A leucine sits on a helix of the DUF2187 domain-containing protein from Bacillus, offering a greasy side chain a turn away from a charged glutamate. The nanobody described here was modelled against that helix and the strands nearby.

Target sequence: MERTISTIKQGDYVQFPHRKDSSLKLTGYVVNILTNTIVVDISEMILSGKYKDIDTRQVVKHGRYKKVRVRKNKAS

Starting nanobody: EVQLVESGGGLVQPGGSLTLSCAASGFTFSSSGMAWYRQAPGKKRELVAGIVSDDYTHYMDSVKGRFTISRDNAKNSVYLQMNSLRAEDTAVYYCATLSLLSSSGTVVIVEIFWGQGTLVTVSS

Residues are numbered sequentially along each chain, without an antibody scheme. At the start, the binder's CDR2, part of CDR3 and nearby framework met the target helix from Ser43 to Ser48. Binder Ile112 and Trp114 formed backbone hydrogen bonds along the target's C-terminal stretch. Each candidate was compared with the parent sequence, the best design up to that point. All structures and binding effects came from computation, with no measurement behind them.

## Leu98 to Ala

Trimming Leu98 to Ala in CDR3 was expected to give a weaker binder. The leucine had rested against target Glu44 and Ser48, and with alanine no reliable binding pose emerged. A methyl group was probably too small to fill that space.

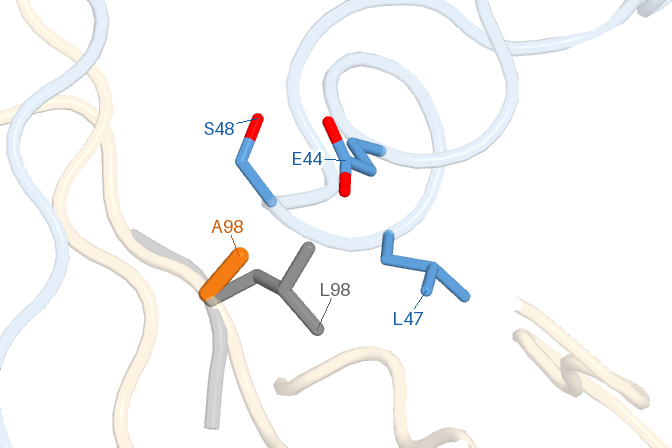
Leu98 to Ala, with the old side chain in gray, the new one in orange and target Glu44, Leu47 and Ser48 in blue. Dashes in these pictures mark polar contacts in a single prediction; some don't hold up in repeat predictions, and the text doesn't count them.

## Leu100 to Ile

Changing Leu100 to Ile, also in CDR3, left predicted binding about the same. The side chain kept target Tyr51 and traded Lys50 for Met45 and Ser48, apparently an even exchange. The mutation was not kept.

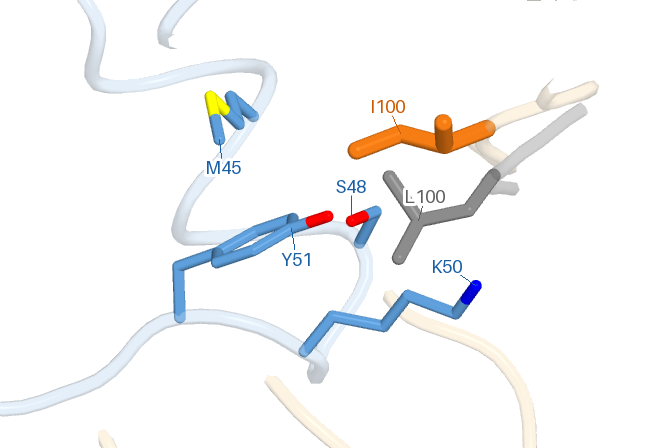
Leu100 to Ile beside target Met45, Ser48, Lys50 and Tyr51.

## Leu98 to Met

With Leu98 to Met, the candidate was expected to bind about as well as the parent sequence. Methionine still touched target Glu44 and reached Leu47 in place of Ser48, while binder Glu1 lost its hydrogen bond to target Ser76. A similarly sized hydrophobic residue seemed an adequate substitute, but leucine stayed.

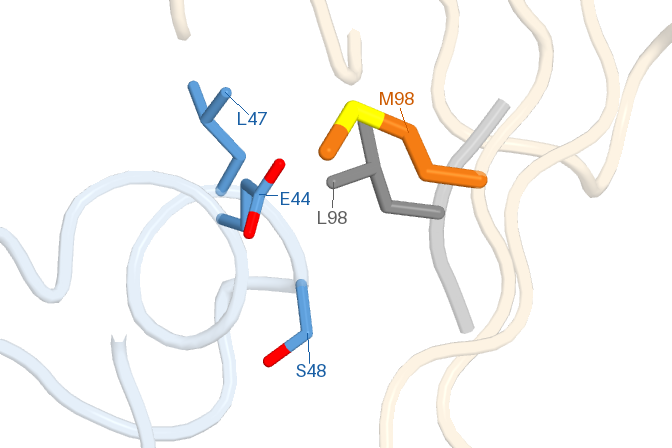
Leu98 to Met with target Glu44, Leu47 and Ser48.

## Asp54 to Tyr

In CDR2, Asp54 to Tyr made little difference to expected binding and was set aside. The aspartate's salt bridge to target Lys52 disappeared, and tyrosine found no lasting partner. That suggested the bridge contributed little, as is common for charge pairs exposed to water.

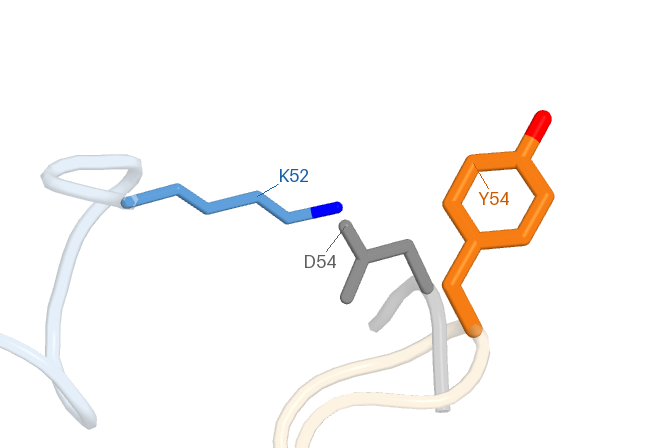
Asp54 to Tyr near target Lys52.

## Val107 to Leu

The CDR3 mutation Val107 to Leu was expected to make neither a stronger nor a weaker binder. Valine had grazed target Gln15, and the longer leucine only brushed Gln15 and Val68, probably burying little extra surface. Valine remained.

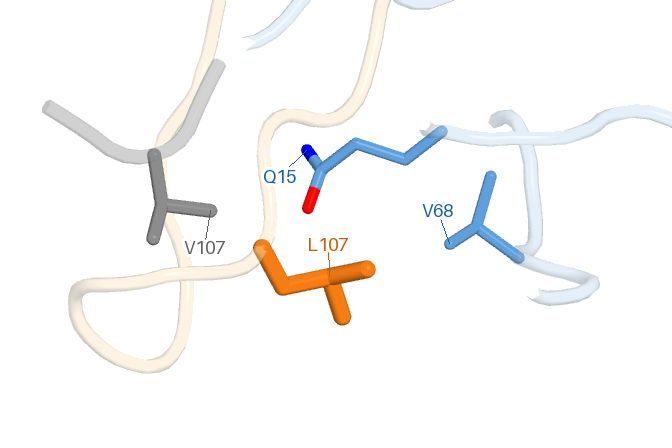
Val107 to Leu near target Gln15 and Val68, with the old binder laid onto the new pose.

## Leu98 to Tyr

A weaker binder was expected from Leu98 to Tyr. Where leucine had fitted against target Glu44 and Ser48, this candidate could not be placed with confidence. Together with alanine and methionine, the result suggested a space suited to a medium, nonaromatic side chain, and leucine was retained.

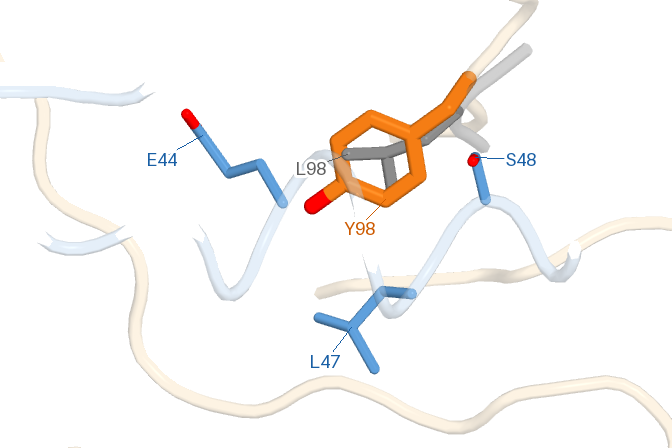
Leu98 to Tyr with target Glu44, Leu47 and Ser48.

## Val108 to Thr

Predicted binding held steady when CDR3 was changed from Val108 to Thr. Light contact with target Gln15 and Thr27 gave way to a hydrogen bond from the binder's backbone to Thr27, and binder His58 gained one to target Ser43. These bonds may only have replaced bonds to water. The parent sequence stood.

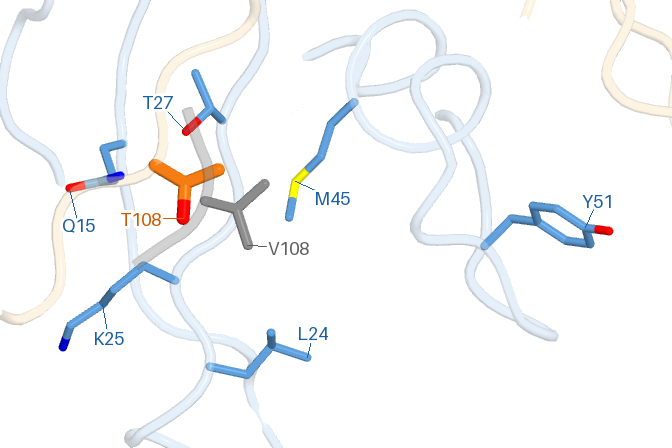
Val108 to Thr among target residues including Gln15, Lys25 and Thr27.

## Phe113 to Leu

At the end of CDR3, Phe113 to Leu was expected to give a comparable binder. Either side chain lay against target Asn73, and binder Ile112 picked up contact with target Lys72. The aromatic ring appeared dispensable, though the mutation was not adopted.

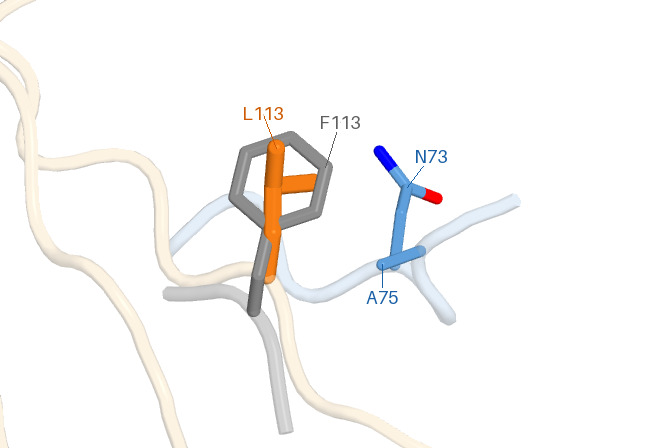
Phe113 to Leu beside target Asn73 and Ala75.

## Leu100 to Trp

Enlarging Leu100 to Trp produced no clear change in expected binding. The pose shifted, and the ring met target Thr27, Glu44, Met45 and Ser48 instead of Lys50 and Tyr51. Binder Tyr56 and Thr106 gained hydrogen bonds to the target's backbone, and binder Asp61 formed a salt bridge with target Arg57. Meanwhile, the binder's N-terminus lost contacts with target Ala75 and Ser76. Gains and losses seemed to cancel, and leucine stayed.

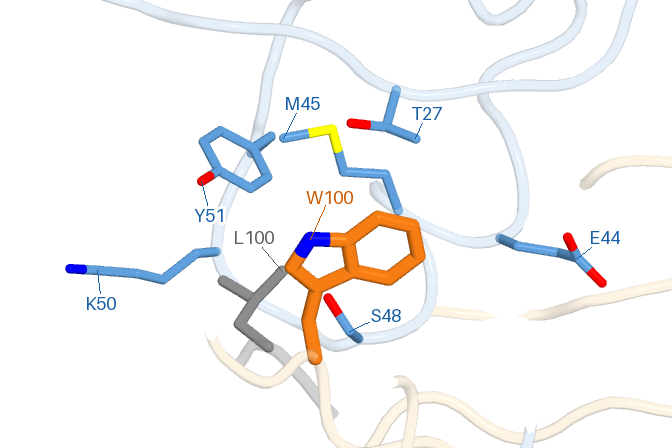
Leu100 to Trp with target Thr27, Glu44, Met45, Ser48, Lys50 and Tyr51.

## Val52 to Asn

The candidate carrying Val52 to Asn in CDR2 was expected to be a stronger binder. Asparagine preserved valine's contact with target Leu47 and added a hydrogen bond to the backbone of target Gly49. Binder Tyr56, His58 and Leu98 also closed around that leucine, although Leu98 let go of target Glu44. The amide plausibly anchored CDR2 at the end of the helix, where backbone groups often lack partners. This became the parent sequence.

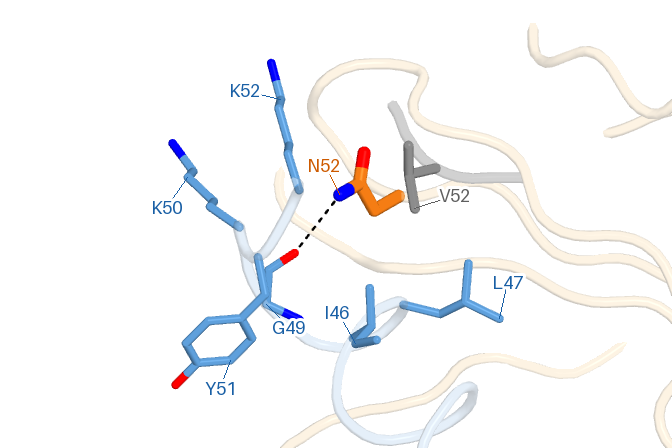
Val52 to Asn near target residues including Ile46, Leu47 and Gly49.

## Gly50 to Tyr

Gly50 to Tyr, also in CDR2, was expected to yield a far weaker binder and was dropped. Glycine had only just reached target Leu47, and with tyrosine there was no dependable pose. The ring probably occupied room that the target helix needed.

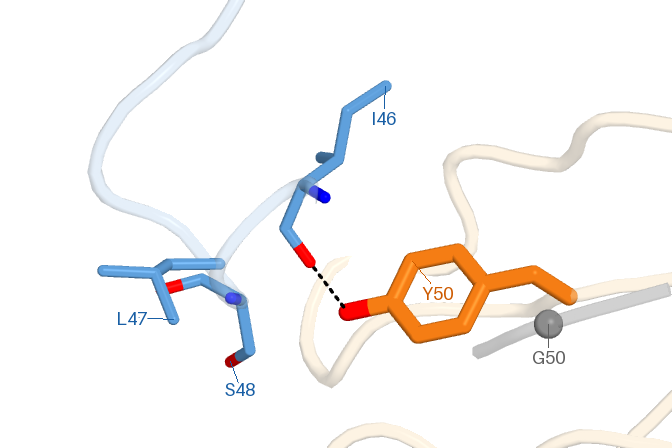
Gly50 to Tyr with target Ile46, Leu47 and Ser48.

## Leu101 to Val

Shortening Leu101 to Val in CDR3 left expected binding essentially unchanged. Contact with target Arg71 became faint, while binder Val110 gained contact with target Glu44. The loss was either minor or offset, and the parent sequence was kept.

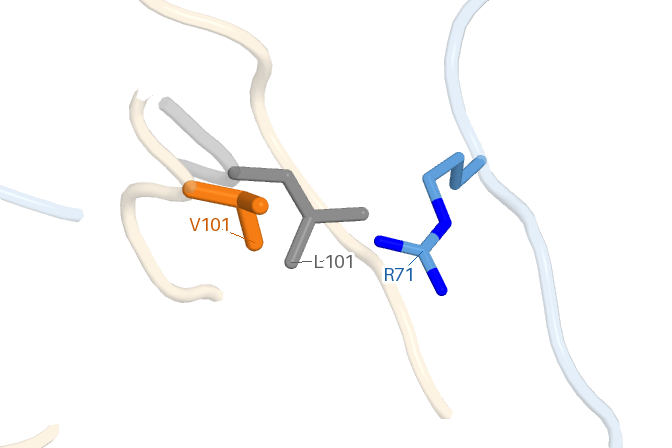
Leu101 to Val beside target Arg71.

## Gly33 to Ile

A far stronger binder was expected from Gly33 to Ile in CDR1. Glycine had scarcely met target Leu47, whereas isoleucine pressed against it, probably filling a gap and shielding the leucine from water.

The surroundings adjusted too. Binder Asn52 exchanged its packing against target Leu47 for a hydrogen bond to that residue's backbone, and binder Leu98 withdrew from target Leu47 and Ser48. In the framework, Lys44 reached target Gln10, and the backbone of the binder's own Leu47 bonded to target Tyr29. The mutation was carried forward with Asn52.

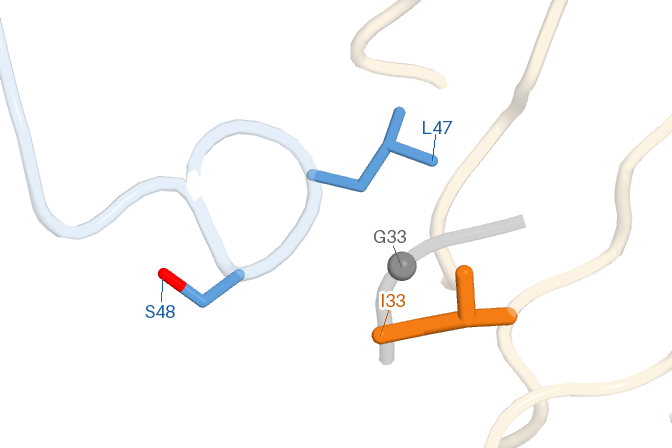
Gly33 to Ile with target Leu47 and Ser48.

## Ile109 to Pro

With Ile109 to Pro in CDR3, the candidate was expected to be a stronger binder. Proline stayed against target Tyr13 and Thr27 but gave up Glu44 and Val70. Binder Val108 gained contact with target Thr27 and binder Leu47 with target Ser43, while binder Val107 lost target Met45. These exchanges did not clearly explain the gain, though proline's restricted backbone may have steadied the loop. The mutation joined the parent sequence.

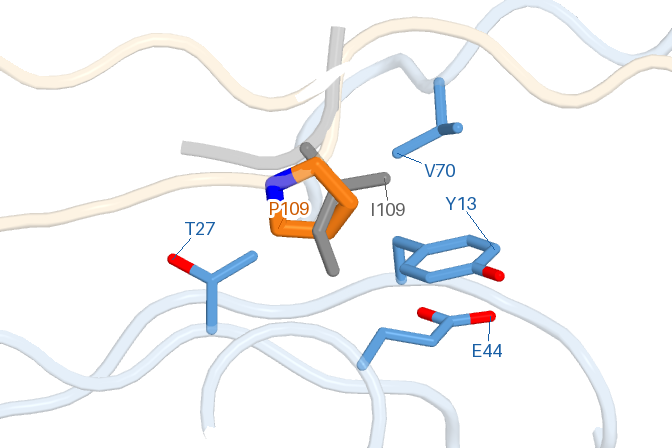
Ile109 to Pro among target Tyr13, Thr27, Glu44 and Val70.

## Leu100 to Ile, revisited

On this parent sequence, Leu100 to Ile was expected to give a weaker binder, although it had been neutral earlier. Both side chains touched target Ser48, so the local contacts offered no explanation, but binder Leu47 lost its contact with target Ser43. Perhaps the altered interface had less tolerance for branching close to the backbone. Leucine stayed.

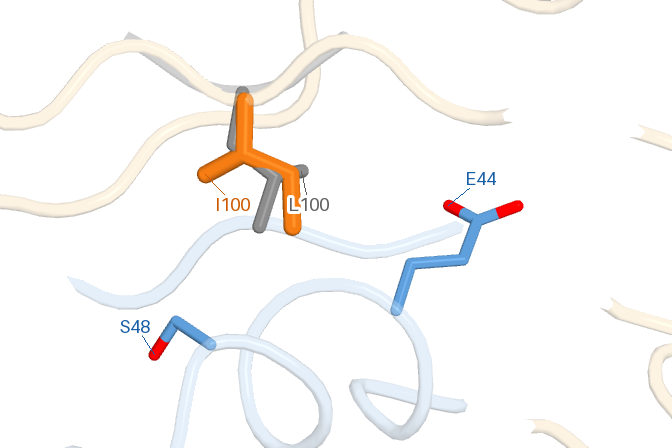
Leu100 to Ile near target Glu44 and Ser48.

## Leu100 to Asp

Mutating Leu100 to Asp was expected to make a much weaker binder. Aspartate replaced packing against target Ser48 with a salt bridge to Lys50. Some contacts formed elsewhere, including a hydrogen bond from binder Asn52 to the backbone of target Ser48. However, binder His58 came away from target Ile46 and Leu47, and the framework bond to target Tyr29 was lost. The salt bridge probably could not repay the lost packing and the cost of stripping water from a charge. The mutation was rejected.

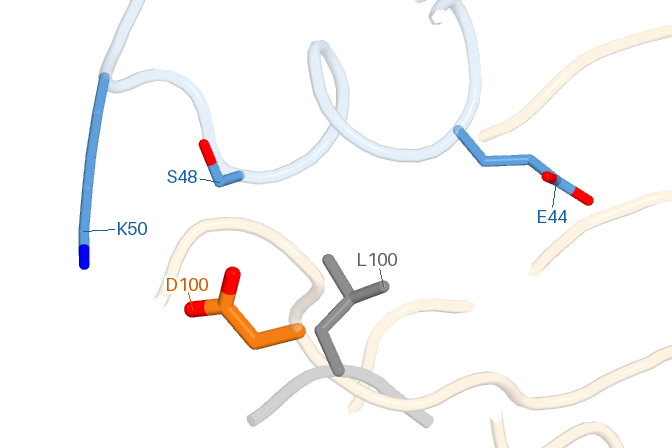
Leu100 to Asp with target Glu44, Ser48 and Lys50.

## What the predictions favored

The best design combined Gly33 to Ile, Val52 to Asn and Ile109 to Pro. It had a confidently modelled interface and was expected to be a far stronger binder than the starting nanobody.

Final sequence: EVQLVESGGGLVQPGGSLTLSCAASGFTFSSSIMAWYRQAPGKKRELVAGINSDDYTHYMDSVKGRFTISRDNAKNSVYLQMNSLRAEDTAVYYCATLSLLSSSGTVVPVEIFWGQGTLVTVSS

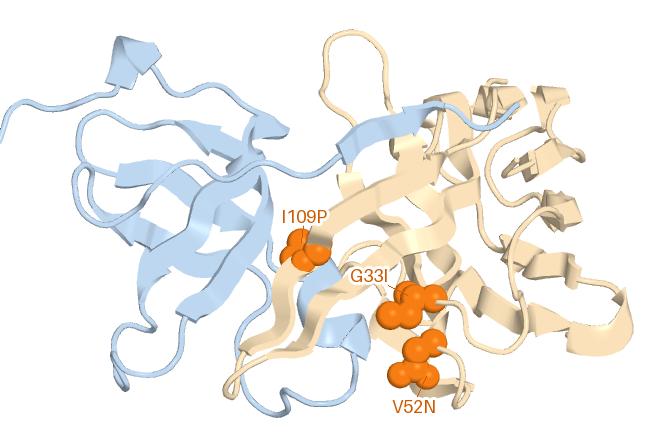
The final complex, with the target in pale blue, the binder in pale orange and the mutated side chains Ile33, Asn52 and Pro109 as orange spheres.

The predictions favored a binder that enclosed target Leu47, with a branched hydrophobic side chain at binder position 33, a small amide at 52 to bond with the target's backbone, and Tyr56 and His58 alongside. In CDR3, they favored a medium hydrophobic residue at 98, leucine at 100 and proline at 109, against target Tyr13 and Thr27. Binder Ile112 and Trp114 paired with the backbone of target Arg71, Asn73 and Ala75 in both the starting and final designs, though neither was varied.

The substitutions tried at binder positions 54, 101, 107, 108 and 113 mattered little to predicted binding. The changes to avoid lay near the target helix: a bulky ring in place of binder Gly50, a tiny or aromatic side chain at 98, and a negative charge at 100, where even isoleucine was disfavored in the final design.